The binder, a nanobody, covered a surface where helices meet strands on a CYTH domain-containing protein from the Terrabacteria group. Leucines, phenylalanines and a methionine formed a nonpolar patch there, bordered by charged residues. All structures and changes in binding described here were computed, and none was measured at the bench.

Target sequence: MSNAIEIEAKALVRKEDYEKLAALFPKGKKISQTNYYIDSESRDLAQEGIALRVREKEGAYEMTLKTPLSEGLLEKNCPIDPEDFQSLLKKGLFPKNDIARFLTMLDFDVDTLRILTSLSTDRIDVPYEGGLLSLDKNEYSSQTDYEIEFEYNNLEGAQKLLRGLLQKEGIPCELSTSTKGGRAMKAIGK

Starting nanobody: QLQLVESGGGLVQAGGSMRLSCAASGTIAGKWSGWHRQAPGKQRELVARIRGSSTYYDDSVKGRFTISRDNTKNTVYLQMNSLKVEDTAVYYCAATEVRRVGGDLEAKKYWGQGTQVTVSS

A model of the two together, with the target as the first chain:
């Protein structure tokens, strides 16, 4: 699995604006995914700025750890099989993988880590202007939000092209720095 | 190569206090730092961890021990109050560095040589 960081611009939009954009791309590739967010009850990982999740997509499960260090944002990715996922979900048994070893080296107790919440996404992927436009309908904690992401080969271009699309369609454009995980975890409180 | 040197250990009566220091040969800002201990015949166990303003304590020491850090002196401290005989152990300072190596994320842990703490009844 590649550890390359994706360059993207994002915006939260209203339902009606999301629907307008989706109608522009009726042949977009539809994908469903669910993110399961993991921390301790005392939010030990979040206190250090660490984010941990398992993403279920197209029958595969991938665990991702993100850590904000002085060297920039670092990611560690591990595939996990469905049986290990079920053990984590149902019994709180953390997989014995490279992410577990990494967290142990940082003196975290992986036995305290649980799936705390999830966020399901219905995504429409569209090739757009040499990048990838993703139209997301996210559901979590009885809430729904709508998010537009544009992956590109540089940040300035990603922002300019996303703004241009939204302006052309008369959609208010306020680029977002929030994350799906941040919103999902905030919705359940502490 | 980061080197860690503990000091401040020794003999103390139960109920007493002691402060351990861990001097690092280089920068500890941005690293996970902590204290572990190993009693005779037991496995080494985490006592306390600090990074930035975030701290963690083992249940057996909560309310009695305080970890702190001085980044300008590259030093980690463990203030131990209300000491009990079961706190007797060799105390080790540790620091964990995270970096990218060969396209992967790697953690490297550094250990001190240890300092003996003996709590007498």

Residues are numbered sequentially along each chain, not by an antibody scheme. The target's patch included L69, L74, F102, M105, L106 and F108, with E48, K76 and D107 around it. The binder's first two variable loops, CDR1 and CDR2, approached target E48, CDR3 stretched across the patch toward target K76, and framework residues met target D107. Each variant was compared with its parent, the best design up to that point.

## Variant 1: position 99

The first mutation was R to L at position 99, a CDR3 residue with no lasting contact with the target. Set against the parent, the variant was predicted to be an equivalent binder. The leucine found no partner either, which probably explains why exchanging a charged side chain for a nonpolar one mattered little. The parent was kept.

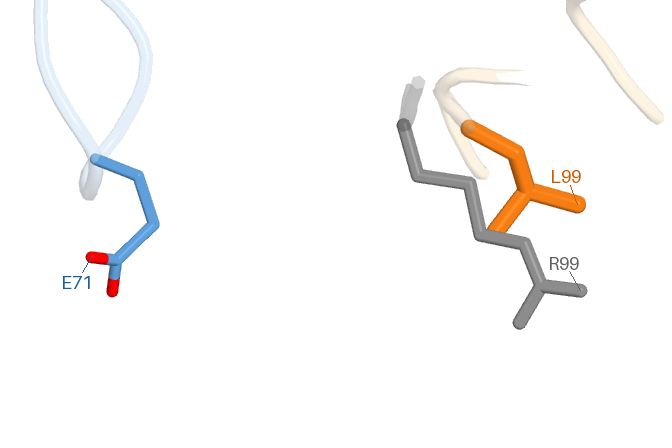
R to L at position 99 near target E71, with the old side chain gray, the new one orange and the target blue. These views use one predicted model apiece and draw its polar contacts as dashes; the text follows the consensus of the predictions, so the two can differ.

## Variant 2: positions 49, 54, 55 and 98

This variant combined R to G at position 49, S to D at 54, T to Y at 55 and V to L at 98. Binder R49 had lain against target D107 and F108, hydrogen-bonding to the former's backbone. S54 had bonded to target E48, V98 had touched target L69 and F102, and T55 had no regular partner.

Our calculations indicated that the set strongly disfavored complex formation, and it was discarded. No reliable binding arrangement emerged. Removing an arginine and adding an aspartate beside acidic target residues may have spoiled the charge match.

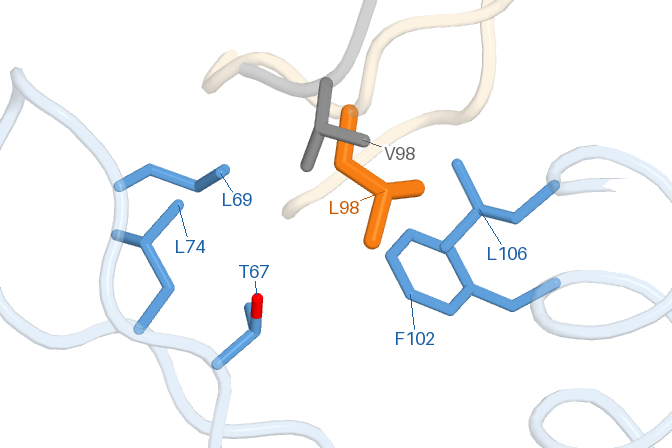
V to L at position 98, superimposed on the parent's pose, with target L69, L74 and F102.

## Variant 3: position 32

The mutation W to L at position 32 replaced a CDR1 ring that had spanned target E48, L69, L106 and F108. The modelled binder performed like the parent, which was retained. Leucine reached only target L106, while binder D104 gained a hydrogen bond to target N3. The ring's broad coverage was apparently dispensable.

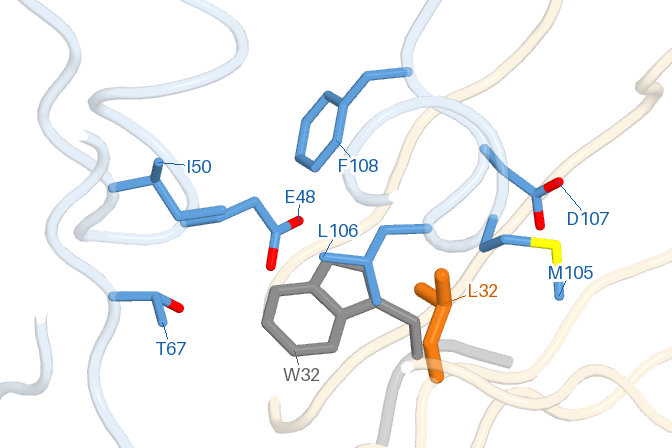
W to L at position 32, with target E48, L106 and F108.

## Variant 4: positions 32 and 96

Next came W to R at position 32, replacing the same ring, with T to V at 96. Binder T96 had touched target M105 and L106 and hydrogen-bonded to the methionine's backbone. Placed in the parent, the pair favorably shifted predicted binding and was carried forward.

R32 rested on target L106 and formed a salt bridge with target E48. Binder R49 also paired with that glutamate, while R51 lost its salt bridge to it and S54 its hydrogen bond. V96 only grazed target M105, L106 and D107. Arginine's nonpolar stem and charged tip plausibly suited the patch's edge, and valine its nonpolar interior, but their contributions were not separated.

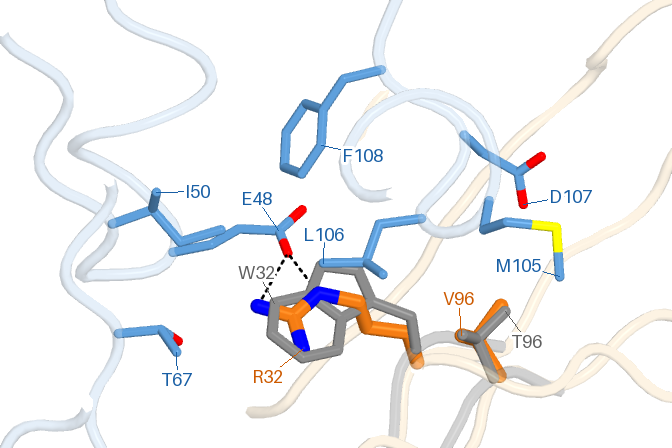
W to R at position 32 and T to V at 96, with target E48, M105, L106 and D107.

## Variant 5: positions 100 and 107

Here R to A at position 100 accompanied A to P at 107. In the parent, R100 had touched target I5 and paired with target E71, and A107 had sat against target F102 and M105. With these mutations, the binder was expected to grip the target far less well, and both were dropped. The complex could not be modelled with confidence. Proline may have distorted the CDR3 backbone, although the missing salt bridge could also have contributed.

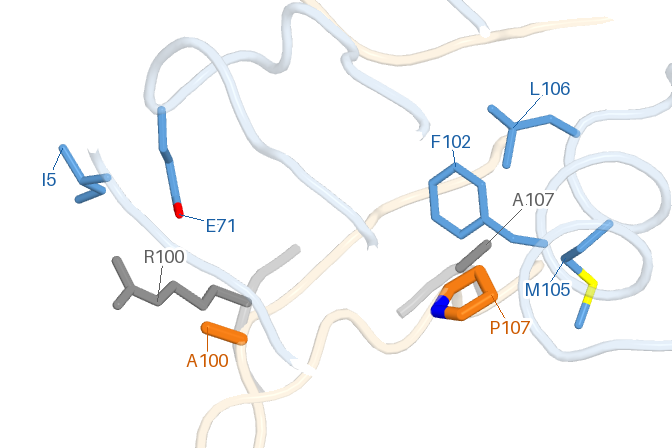
A to P at position 107 and R to A at 100, with target I5, E71, F102 and M105.

## Variant 6: position 32

The mutation R to G at position 32 removed the side chain that had met target E48 and L106. It was predicted to leave binding essentially unchanged, and arginine stayed. Glycine made no persistent contact, but binder R51 regained its salt bridge to target E48 and reached target L106, while S54 settled against the same glutamate. The neighboring arginine seemed able to stand in for the missing one.

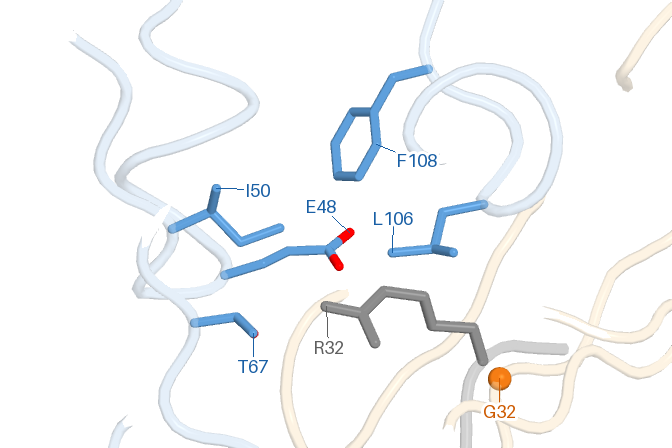
R to G at position 32, with target E48, L106 and F108.

## Variant 7: positions 98, 100, 104 and 105

CDR3 received V to I at position 98, R to E at 100, D to S at 104 and L to A at 105. V98 had touched target L69 and F102, R100 target I5 and E71, and D104 target N3 and K76. L105 had leaned on target N3, L74 and F102, its backbone bonded to target K76. The variant was a stronger binder than the parent in the calculations and replaced it.

I98 now lay against target F102 and L106, E100 touched target L74, and S104 hydrogen-bonded to target K76. A105 kept the contacts with target L74, F102 and K76 and added a backbone-to-backbone hydrogen bond with target E75. Binder E106 gained a salt bridge to target K76, and the G103 backbone a bond to target N3. The smaller alanine may have let the loop approach the target strand, but the gain belonged to the four mutations together.

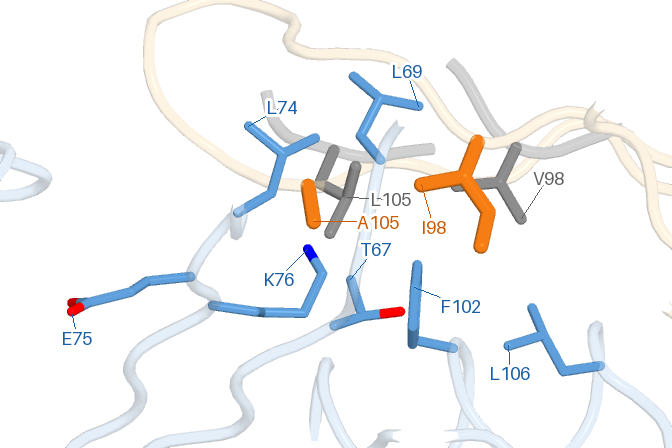
L to A at position 105 and V to I at 98, with target L74, E75, K76 and F102.

## Variant 8: position 99

The mutation R to F at position 99 altered a residue that only brushed target L74. The resulting binder was predicted to outperform the parent and became the new one. Phenylalanine touched that leucine just as lightly, and binder G103 lost its backbone bond to target N3. The benefit could be assigned to this single mutation, yet the contacts did not explain it.

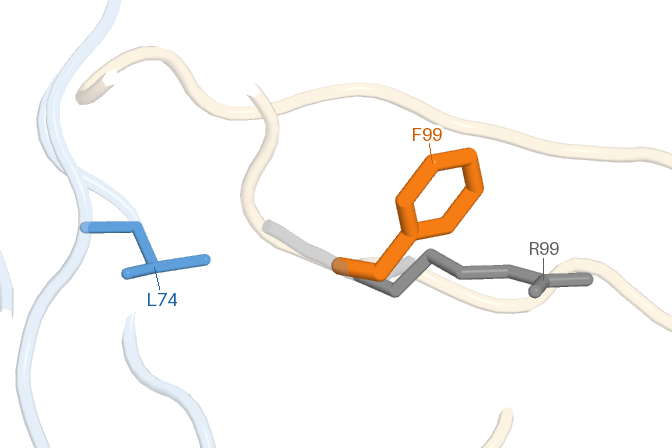
R to F at position 99, with target L74.

## Variant 9: position 51

In CDR2, R to H at position 51 replaced an arginine that hydrogen-bonded to the backbone of target E48. This left computed binding about where it was, and the parent stood. Histidine barely reached the glutamate. The lost bond was probably minor, perhaps because binder R32 and R49 already engaged that residue.

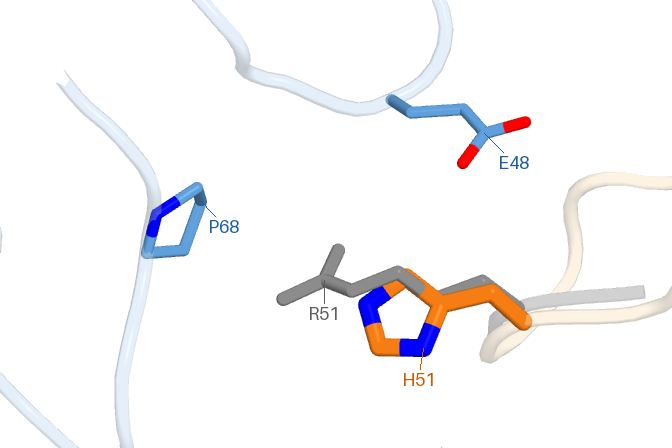
R to H at position 51, with target E48 and P68.

## Variant 10: positions 32, 51, 103 and 109

The mutations were R to A at position 32, R to K at 51, G to E at 103 and K to Y at 109. Both arginines had engaged target E48, R32 also meeting target L106, and G103 had skimmed target A4 and E75. K109 had lain along target M105, bonded to its backbone and formed a salt bridge with target D107.

The combination was predicted to weaken the binder's grip severely and was rejected. It yielded no trustworthy pose. Since positions 32 and 51 had each tolerated other substitutions, suspicion fell on losing K109, filling the space at G103 or removing both arginines at once.

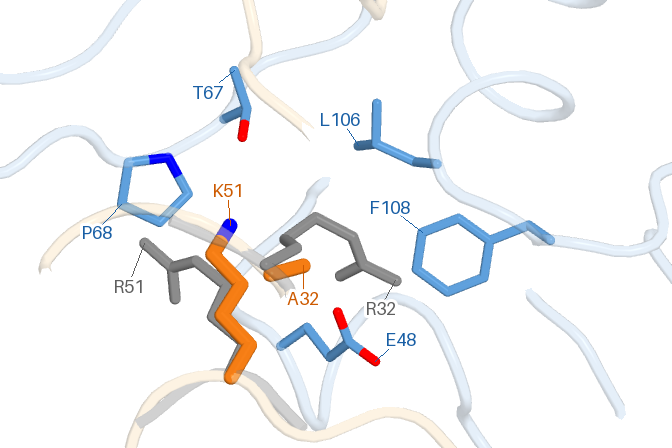
R to K at position 51 and R to A at 32, superimposed on the parent's pose, with target E48, P68 and L106.

## Variant 11: position 56

The mutation Y to H at position 56 changed a CDR2 residue that had no consistent target partner. It was predicted to leave binding much the same and was not adopted. Histidine made only glancing contact with target D44, suggesting a peripheral position.

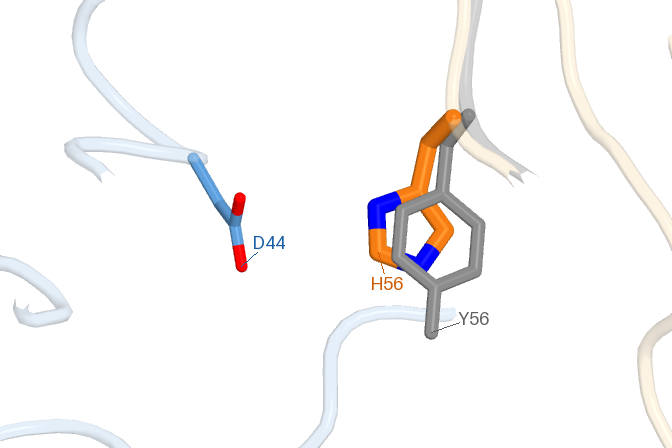
Y to H at position 56, with target D44.

## Variant 12: positions 32, 103, 106 and 109

This variant carried R to K at position 32, G to N at 103, E to Y at 106 and K to L at 109. Binder R32, E106 and K109 had formed salt bridges with target E48, K76 and D107, respectively, while G103 had grazed target A4 and E75.

In our calculations, the set greatly disfavored complex formation, so the parent remained. The binder's placement was too uncertain to assign contacts. Lysine preserved the charge at 32, but tyrosine and leucine could not form the other two salt bridges, a plausible cause.

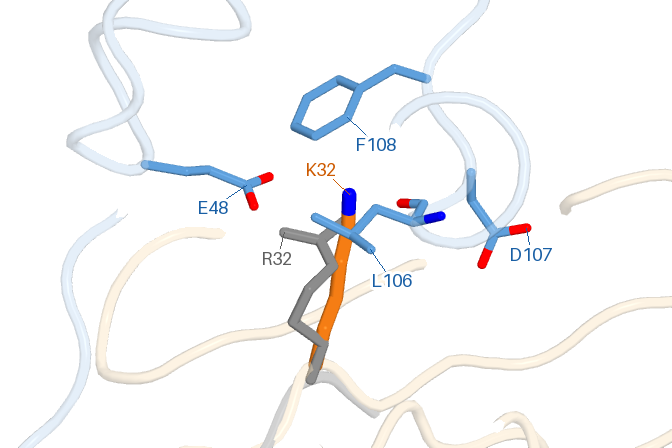
R to K at position 32, superimposed on the parent's pose, with target E48, L106 and F108.

## Variant 13: positions 103 and 106

Here G to S at position 103, lightly touching target A4 and E75, joined E to D at 106, the partner of target K76. The modelled binder underperformed the parent and was set aside. S103 brushed target E75, D106 paired with target R101 instead of K76, and binder R49 lost contact with target F108. Aspartate, one carbon shorter, may have fallen short of the lysine, or serine may have restricted a turn that glycine allowed.

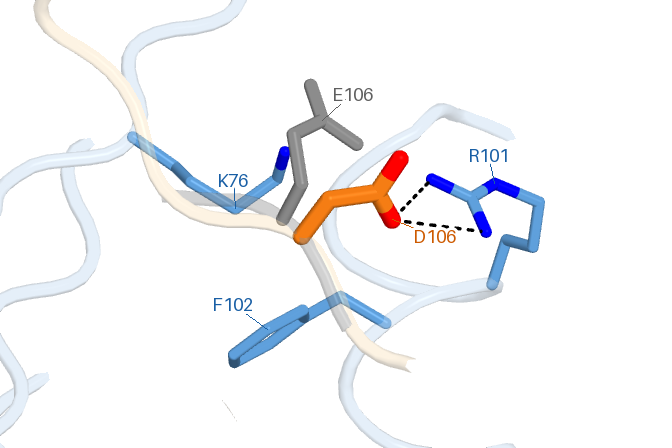
E to D at position 106, with target K76, R101 and F102.

## Variant 14: positions 32 and 104

The mutation R to Y at position 32 was paired with S to D at 104. R32 had met target E48 and L106, and S104 had hydrogen-bonded to target K76. Together they shifted predicted binding unfavorably, and neither was kept.

Y32 touched the arginine's two partners but made no salt bridge. D104 paired with target K76 and bonded to target N3. Binder S54 gained a hydrogen bond to target E48, while R49 left target F108. Because even glycine had been tolerated at 32, the lost bridge seemed an insufficient explanation. Disturbed packing around binder R49, or competition between D104 and E106 for one lysine, might have contributed.

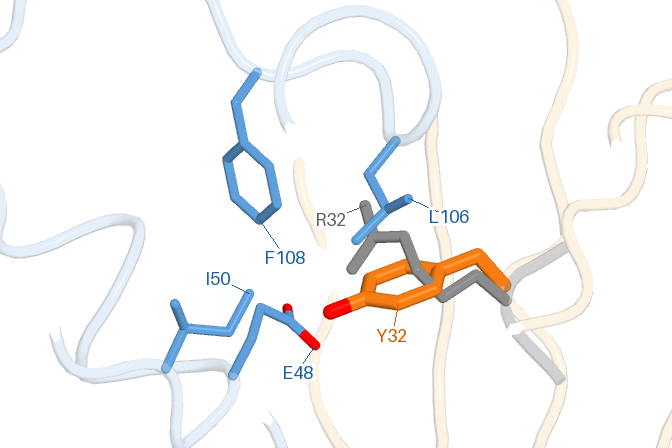
R to Y at position 32, with target E48, L106 and F108.

## Variant 15: positions 51 and 98

The mutations R to W at position 51 and I to W at 98 replaced a hydrogen-bond donor to the target E48 backbone and a side chain resting on target F102 and L106. The variant was predicted to be a much weaker binder and was discarded. W51 lay against target E48 and P68, while W98 kept target F102 but lost L106. The large rings may have prevented close seating, although neither was tested alone.

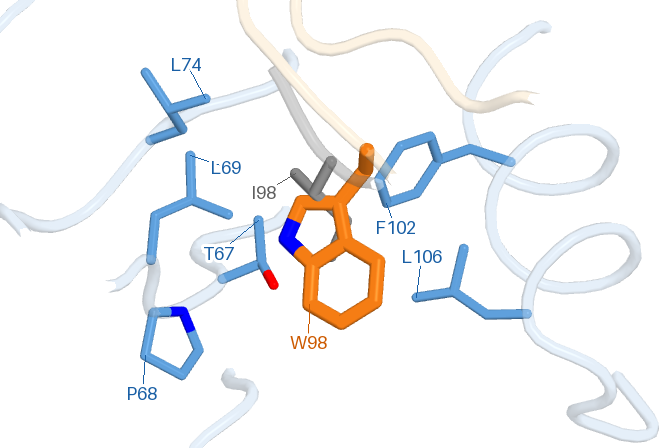
I to W at position 98, with target L69, L74, F102 and L106.

## Variant 16: positions 51, 105, 106 and 109

This variant combined R to W at position 51, A to V at 105, E to V at 106 and K to R at 109. R51 had bonded to target E48, and A105 had met target L74, E75, K76 and F102. E106 had paired with target K76, and K109 had held target M105 and D107. The calculations indicated that complex formation was strongly disfavored, and the parent was retained.

W51 touched only target P68, V105 lost the backbone bond to target E75, and V106 merely grazed target F102. R109 preserved the lysine's contacts, but binder R49 lost its backbone partner at target D107 and its contact with F108, and V96 left target L106. These scattered losses suggested a broad loosening of the interface.

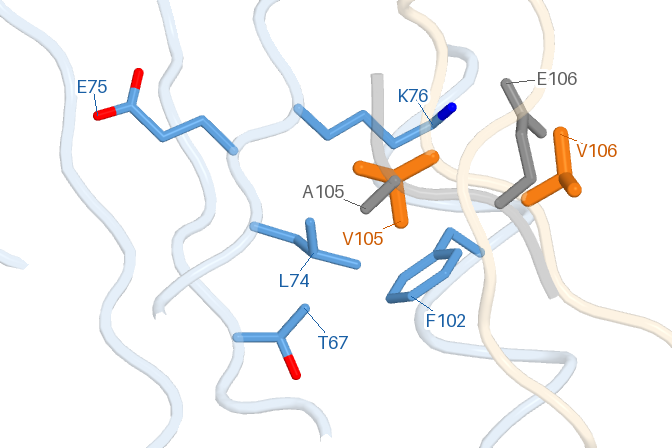
A to V at position 105 and E to V at 106, with target L74, E75, K76 and F102.

## The final design and the target's preferences

The best design overall was variant 8: QLQLVESGGGLVQAGGSMRLSCAASGTIAGKRSGWHRQAPGKQRELVARIRGSSTYYDDSVKGRFTISRDNTKNTVYLQMNSLKVEDTAVYYCAAVEIFEVGGSAEAKKYWGQGTQVTVSS

It carried W to R at position 32, T to V at 96, V to I at 98, R to F at 99, R to E at 100, D to S at 104 and L to A at 105. It was predicted to bind far better than the starting nanobody, with moderate confidence in the modelled interface.

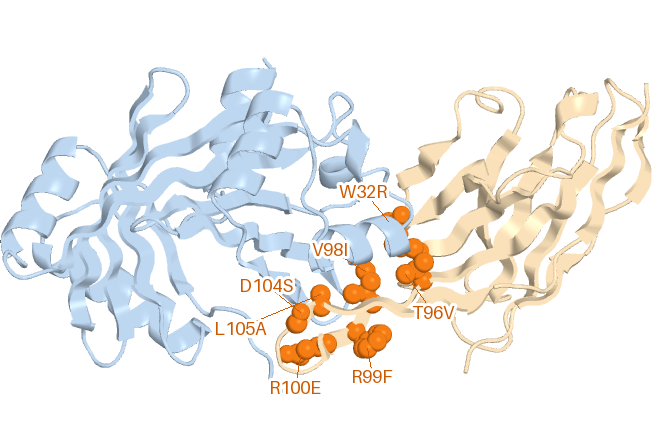
The final complex, with the target pale blue, the binder pale orange and side chains that differ from the start as orange spheres.

The predictions favored modest nonpolar side chains over the target's patch: binder V96 and I98 on target L106, and I98, A105 and A107 around target F102. Complementary polar groups framed them. Binder R49 and K109, helped by framework H36 and L46, surrounded target D107, and arginines faced target E48. Along the strand, binder S104 and E106 held target K76, while the A105 backbone paired with target E75. Phenylalanine was favored at 99 for no evident structural reason, and positions 32, 51 and 56 tolerated the single substitutions tried.

The predictions disfavored combinations that removed binder R49, uncharged position 109, shortened or uncharged E106, replaced G103, put proline at 107 or tryptophan at 51 and 98, or paired Y32 with D104. These warnings came from grouped mutations, so none was established individually. Overall, the models favored a compact nonpolar CDR3 surface, with positive charges toward target E48 and D107 and a glutamate within reach of target K76.